Sequence replacements in a minibinder against a CENP-V/GFA domain-containing protein

The target, a CENP-V/GFA domain-containing protein from Pseudomonadota (possibly a single domain of it): MVNSTEHVTGGCLCGAVRYKAEAFLKSAYYCHCKNCQKSSGQPAEIGVPIKAGTLEFTGEPPKFHSSSEYGERGFCPHCGSRLLWRPQNGENEWAISVNVGSLDNPEDVIPSAHIFVDRQLPWYRPDDSLPGRRSDEMEVVAAAWKKERLAES

The starting minibinder, 76 residues long: GSSSSSLKEAIKELRKMFAEFAQEINDIYDYFEAFFLAKIAAEEAKDKKDLIKLLRKYAEKSGLKKVVDEFEALFA

Backbone model:
Amino acid sequence: MVNSTEHVTGGCLCGAVRYKAEAFLKSAYYCHCKNCQKSSGQPAEIGVPIKAGTLEFTGEPPKFHSSSEYGERGFCPHCGSRLLWRPQNGENEWAISVNVGSLDNPEDVIPSAHIFVDRQLPWYRPDDSLPGRRSDEMEVVAAAWKKERLAES
Amino acid sequence: GSSSSSLKEAIKELRKMFAEFAQEINDIYDYFEAFFLAKIAAEEAKDKKDLIKLLRKYAEKSGLKKVVDEFEALFA
């Protein structure tokens, strides 16, 4: 059994950056981490995983900001719209996600989970029955996160 | 350069197996654990035996155990 993808298109507010991809619409996730909050200016980012090798920019390319040792965040250099997250240095490029708000048809997305709920704001709790995990509930993530926290101090 | 190590080839295979595992995203937490484990393993493993030891340490109680067992079988 293979988790299916759907063809998607998206882009920034001003239209300069456009993309097409194959996306796992039923595997979208809320990320409550501090980096997601600060980089988006929102209580959480909602990411949609992209099938490896399918992301193509059909307009101008985005610019990227290296937001951690793990990844970088793509945005339109003209209007600032946040578009995607990708791993650093081309490693594990299968782990690319687009921001839900950059999709042309975001209504097709079905979120599946919350991650980093240890940073979830007490007033931002969508009325859903989705599971949530703190950073320390995933052992390998806890190890990576401890290293990141030390770098921040 | 291809005096390369069995470690470099093992990491390449691990990334491929984890990418294939991630294409069947039934559990987003396993997806993120696969990403972080692949990154930590590539950064910290000193040789192939150490790689397998690191993978077992972090995957023992996760949804990655099965794919790690399959990976180890290829290199045991």

The site on the target combines strand residues (Y29, P49, W85, A113, I115), loops bearing F24, Y70 and W94, and a helix presenting V140, A144 and K147. The binder lays helix 2 across this surface, with helix 1 beside target W94 and N3. All structures are computed, and the effect of each change is inferred from the predicted interface, not measured. Each candidate carries replacements in the binder and is compared with the reference, the best design so far.

The first candidate carries Y29D. Binder Y29, in helix 2, rests against target A113, I115 and P131 to R133 and hydrogen-bonds to the nearby backbone. The prediction is that Y29D renders the binder less potent than the reference. The aspartate reaches target M138 and pairs with R133, but this salt bridge probably cannot make up for the ring's broad packing.

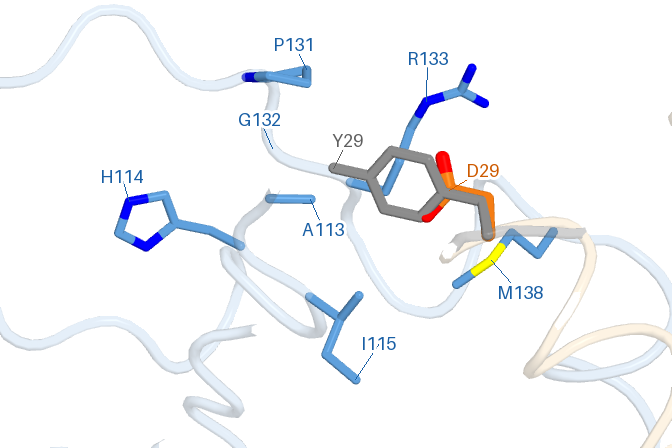
Y29D near target A113, I115 and R133, with the old side chain gray, the new one orange and target residues blue. The close-ups each come from a single predicted structure, whose polar contacts are dashed; some don't hold up in repeat predictions, and the text doesn't count them.

E24I replaces a helix 1 glutamate that lies against target V2. Introducing it is expected to lower binding sharply. The candidate cannot be placed reliably on the target, so no contacts explain the loss.

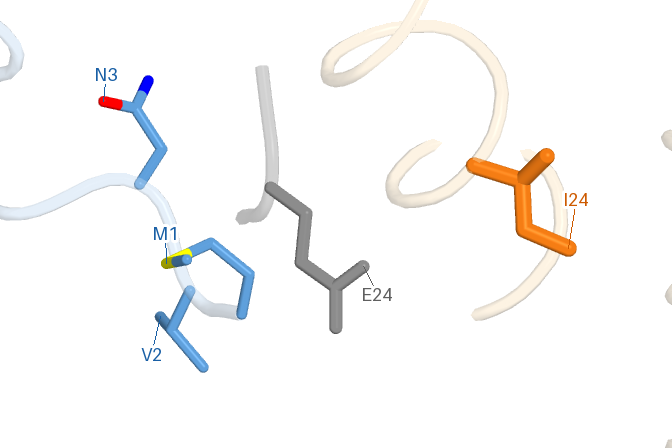
E24I laid onto the earlier design's pose, beside target M1, V2 and N3.

N26M alters the loop before helix 2, where the asparagine has no lasting contact with the target. This candidate is a stronger predicted hit and becomes the reference. The methionine settles against target N3, F24 and P49, taking over the last two from binder I25, while binder Q23 gains a hydrogen bond to the target A52 backbone. A flexible, nonpolar side chain seems to suit this hydrophobic patch.

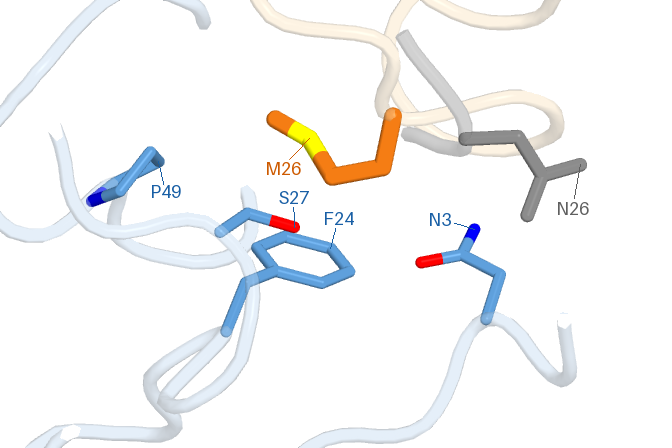
N26M with target N3, F24, S27 and P49.

E9K/Y29F/Y31F reverses a helix 1 charge outside the interface and removes two hydroxyls. Binder Y29 bonds to the backbone of target H114, P131 and G132, and binder Y31 covers target P49, W94 and A95. In modelled binding, the reference has a large advantage. No dependable pose emerges, and the loss cannot be assigned to one replacement.

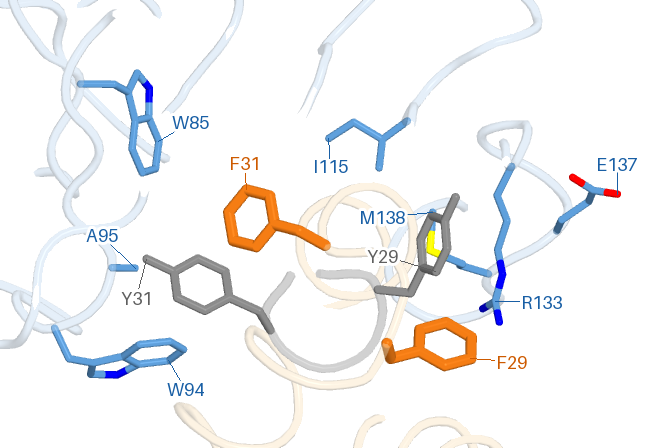
Y29F and Y31F laid onto the earlier design's pose, near target W94, A95, I115 and R133.

I25T/Y29F/I40Y changes the same Y29, along with I25, which grazes target N3, and I40 in helix 2, which meets target A143 and A144. Predicted binding improves, and all three replacements are carried forward. Binder F29 keeps most of the tyrosine's packing without its hydrogen bonds, T25 remains peripheral, and Y40 extends to target V140. Wider coverage of the target helix may help, although no replacement is isolated. At binder position 29, the ring appears to matter more than the hydroxyl.

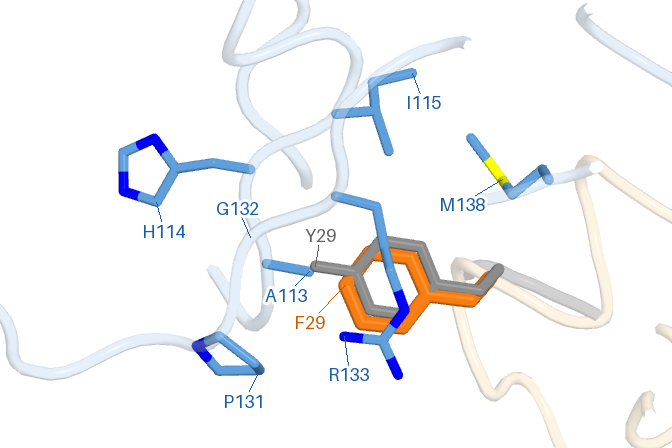
Y29F with target A113 to I115 and P131 to R133.

E24T/Y31L affects binder E24, whose backbone now bonds to target N3, and the ring over target P49, W94 and A95. The pair is predicted to leave the binder about equally potent, and the reference stands. The threonine only brushes target N3, the leucine retains target W94 and A95, and binder Q23 adds hydrogen bonds to the target backbone. Aliphatic bulk can apparently do much of the ring's work here.

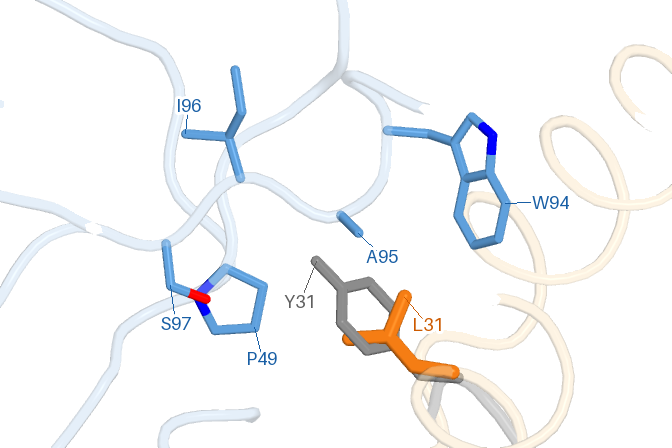
Y31L with target P49, W94, A95 and S97.

Y31R/F32V replaces that tyrosine and its neighbor, which leans on target Y29 and I115. Introducing the pair is expected to lower binding. The arginine stays on target P49 and W94 but leaves A95, while the valine trades target Y29 for F116 and M138. Binder M26 also loses target F24 and S27, which it holds in the reference. Reduced aromatic packing and a loosened loop are plausible causes.

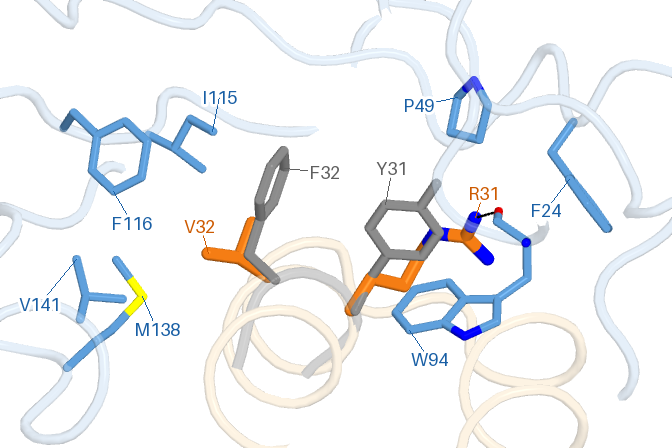
Y31R and F32V with target P49, W94, I115 and F116.

R15E/E43D involves R15 in helix 1, which touches target E91, and E43 in helix 2, which forms a salt bridge with target K147 near the like-charged E69. The candidate is a comparable predicted hit and is not kept. Binder E15 moves to target N92, and binder D43 loses the bridge and sits near target E69 and E91. New contacts from binder Q23 and K39 may compensate, or these charges may matter little.

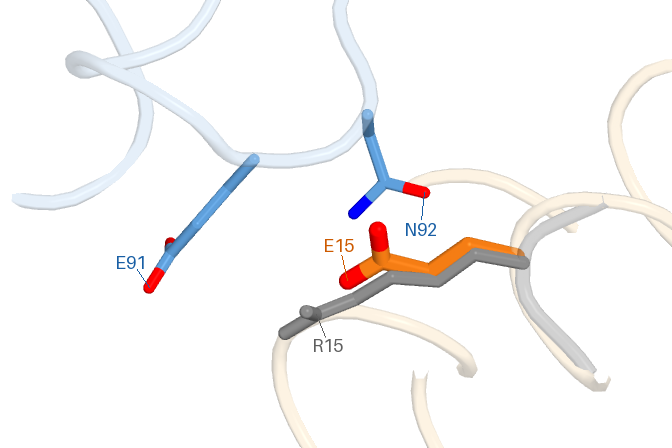
R15E with target E91 and N92.

E60Q neutralizes a helix 3 residue that makes no consistent target contact. Computed binding ties with the reference, which is retained. The glutamine also stays clear of the target, the likely reason for the tie.

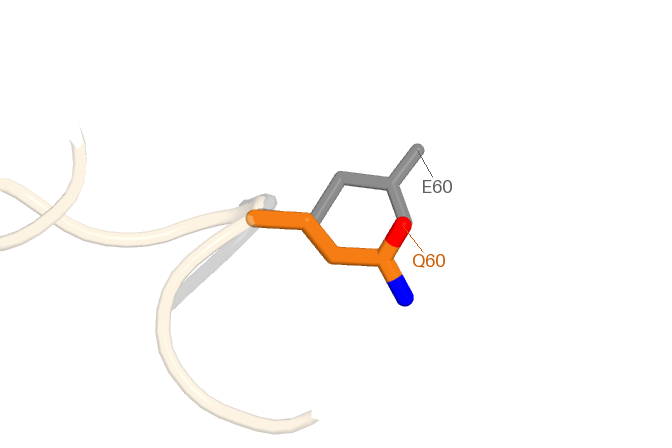
E60Q, with no target residue close enough to be drawn.

E24H/I28V/L37I changes the glutamate beside target N3 and two helix 2 residues: I28, against target S27, Y29 and A113, and L37, against target V140. Predicted binding deteriorates. All three positions keep their partners, but binder M26 leaves target F24 and S27 for M1. The cost may therefore arise indirectly, in the loop.

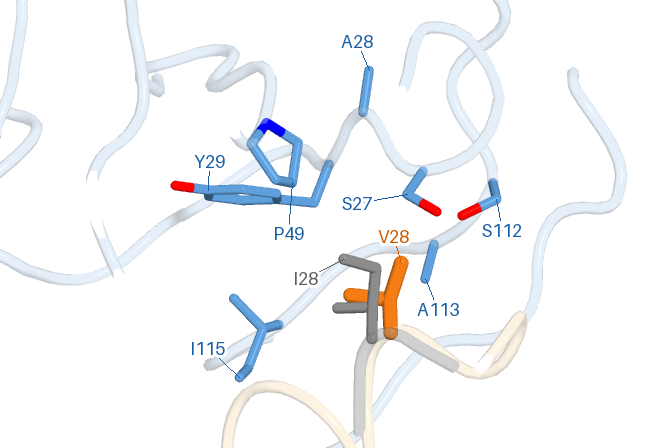
I28V with target S27, Y29, P49 and A113.

M26D/D27N/V68I replaces the methionine on target F24, S27 and P49, plus two residues away from the interface, in the loop and helix 4. The set is predicted to render the binder less potent. Binder D26 merely skims target N3, and binder I28 loses target S27 and A113. A short, charged side chain is probably a poor match for the nonpolar patch, though the other replacements may contribute.

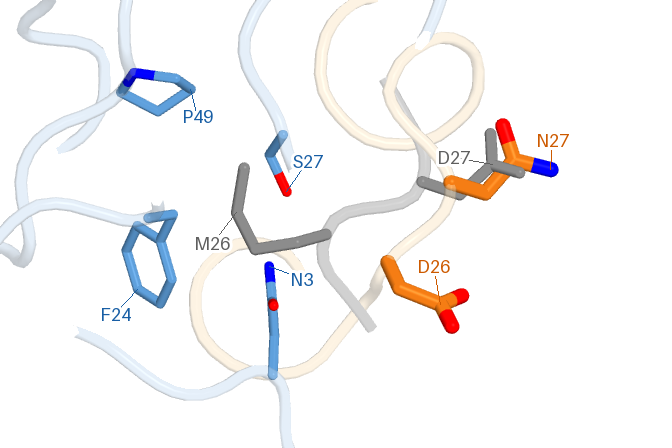
M26D and D27N with target N3, F24, S27 and P49.

E24P/F36Y changes the glutamate bonded to target N3 and a helix 2 phenylalanine lying among target Y70, F116 and V141. Introducing both is expected to reduce binding. The proline preserves the backbone bond, and the tyrosine hydrogen-bonds to target W145 but loses F116. Binder M26 again parts from target F24 and S27, so lost packing may outweigh the new bond.

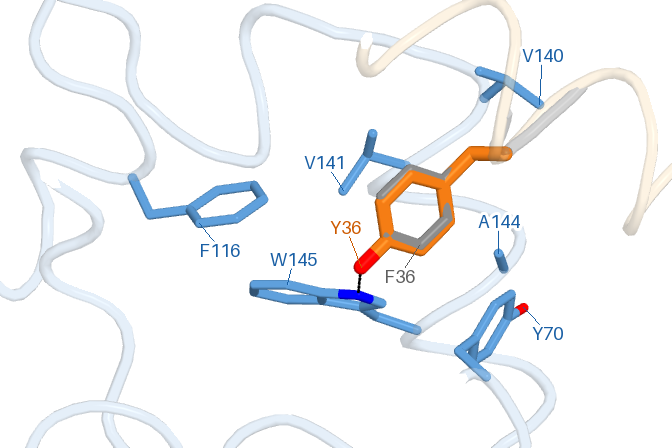
F36Y with target Y70, F116, V141 and W145.

E24D/F36R alters the same two positions, starting from the same contacts. This binder is a weaker predicted hit than the reference. The aspartate makes only glancing contact with target V2 and N3, and the arginine bonds to target Y70 but gives up F116 and V141. A charged group likely fits this hydrophobic recess poorly, although its effect is not isolated.

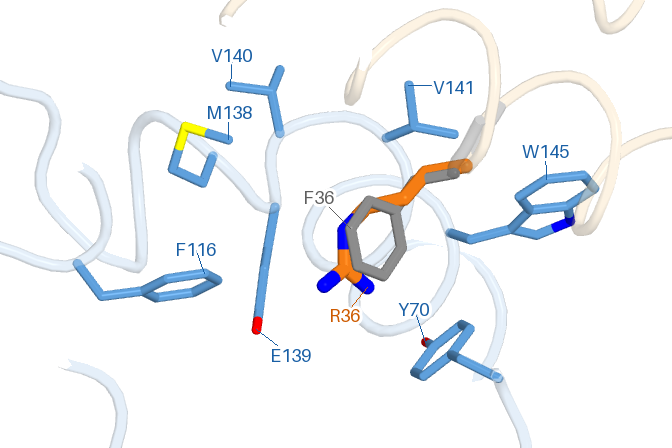
F36R with target Y70, F116 and V141.

E44K reverses a helix 2 charge that pairs with target K147. Modelled binding is a tie, and the reference is unchanged. The lysine makes no persistent contact, which suggests that the salt bridge adds little, as is common for ion pairs exposed to water.

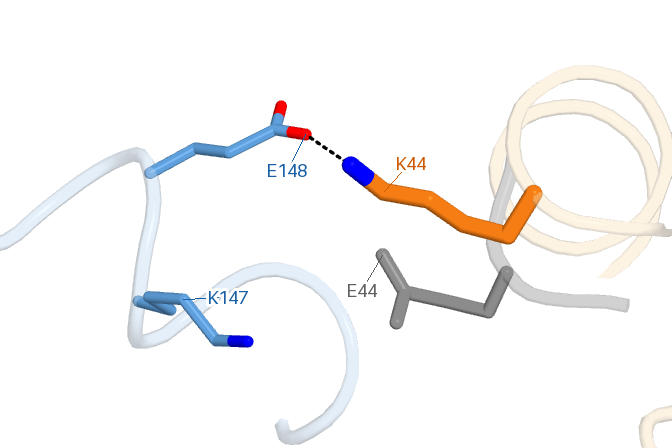
E44K with target K147 and E148.

Y31A/F36R/Y40F changes three helix 2 rings, which rest respectively on the target's W94 region, its Y70/F116/V141 recess and its helix around A143. Predicted binding favors the reference by a wide margin. The pose shifts: the alanine hardly reaches target W94, the arginine pairs with target E139, and the phenylalanine moves to target W145. Removing two aromatic anchors together probably unseats the helix.

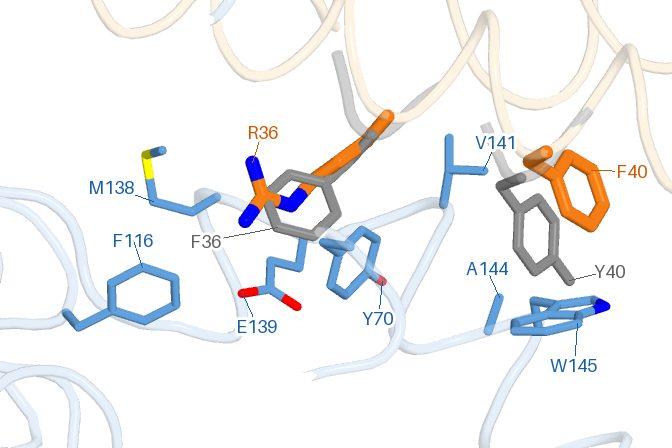
F36R and Y40F with target Y70, F116, E139 and W145.

A19G/Q23L/A34M replaces two alanines, in helices 1 and 2, that touch target W94, and a helix 1 glutamine that contacts target F24 and bonds to the A52 backbone. Computed binding deteriorates greatly. The leucine occupies target F24, S27 and P49, the patch used by binder M26. The glycine bonds to target A52, and the new methionine finds no regular partner. Helix 1 seems to slip out of register at the loop's expense.

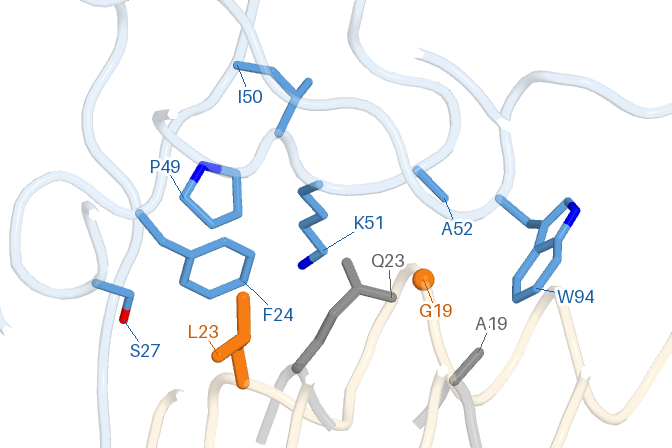
Q23L and A19G with target F24, P49, A52 and W94.

Y40F alone removes the hydroxyl from the ring on target V140, A143 and A144. It is predicted to leave the binder about as potent and is not adopted. The phenylalanine keeps the same partners, so the hydroxyl appears dispensable.

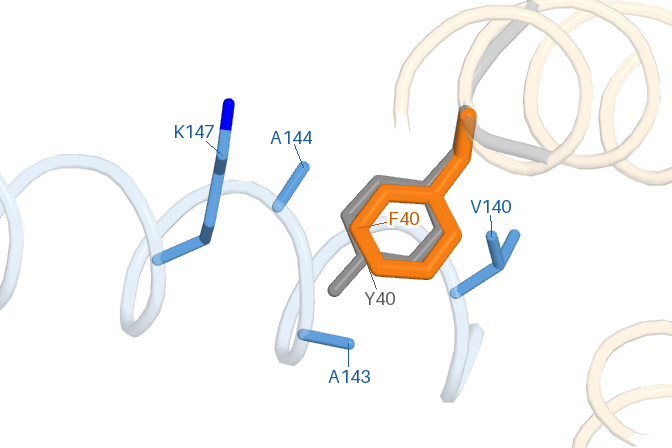
Y40F with target V140, A143, A144 and K147.

R15Q/A19G changes the helix 1 residues touching target E91 and W94, respectively. Introducing the pair is expected to raise binding, and this candidate becomes the reference. Binder Q15 meets target N92 and makes a backbone hydrogen bond with target W94, which the glycine scarcely touches. Binder Q23 gains target K51 and bonds to the target backbone at I50 and W94. Smaller side chains may let the helix sit closer, but the same Q23 contacts accompany a tie in E24T/Y31L and are unlikely to be the whole explanation.

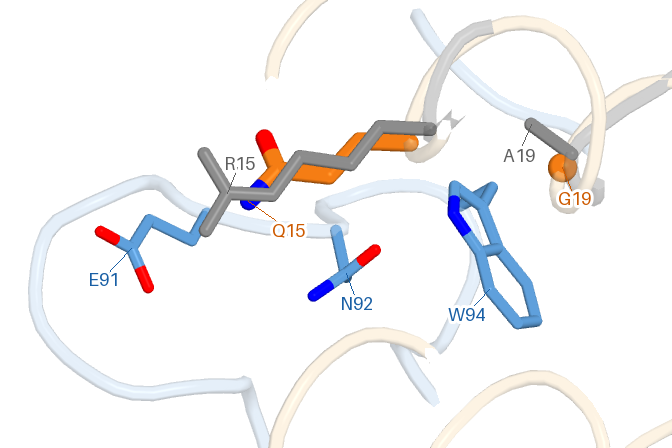
R15Q and A19G with target E91, N92 and W94.

E43D/E60Q shortens the glutamate paired with target K147 and neutralizes the noncontacting one in helix 3. The candidate is a comparable predicted hit and is not carried forward. Binder D43 remains near target E69, but the salt bridge is lost, as is one between binder K39 and target E91. These ion pairs again seem to contribute little.

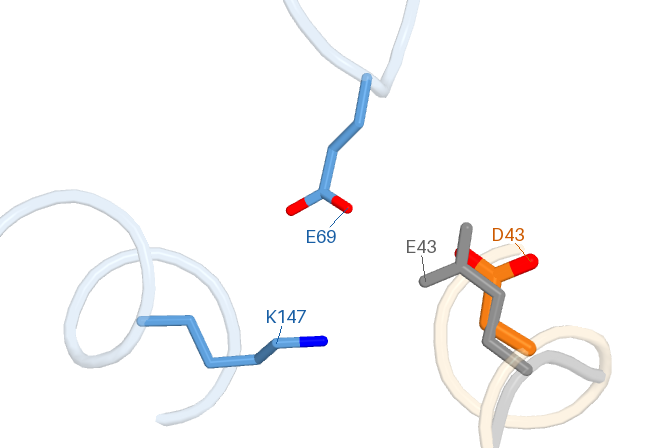
E43D with target E69 and K147.

The best design overall carries R15Q/A19G/I25T/N26M/Y29F/I40Y, has a confidently modelled interface, and is predicted to bind far better than the start. Its sequence: GSSSSSLKEAIKELQKMFGEFAQETMDIFDYFEAFFLAKYAAEEAKDKKDLIKLLRKYAEKSGLKKVVDEFEALFA

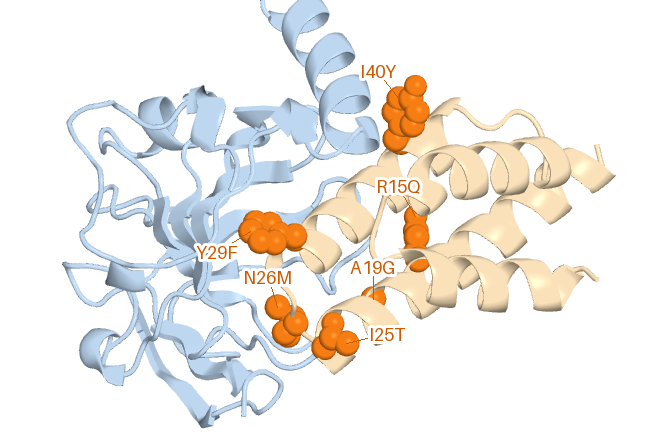
The final complex, with the target pale blue, the binder pale orange and side chains that differ from the start as orange spheres.

The predictions favor a binder with a broad hydrophobic face on helix 2. This means a ring at position 29 against target A113, I115 and P131 to R133, phenylalanines at 32 and 36 around target F116, and tyrosine or phenylalanine at 40 on the target helix. Binder position 31 accepts tyrosine or leucine beside target W94. Binder F35 also packs extensively there, though it is never varied. Outside this helix, the predictions favor methionine at 26 on target F24 and P49, glutamine at 23 bonding to the target backbone, and glutamine at 15 together with glycine at 19.

Predicted binding is weaker in candidates that put a charge at binder position 26, 29, 31 or 36 or pull M26 off its patch, although most of these carry several replacements. Binder position 24 calls for caution, since isoleucine alone causes a large predicted loss there. The salt bridges from binder positions 43 and 44, and the charge at 60, appear to matter little.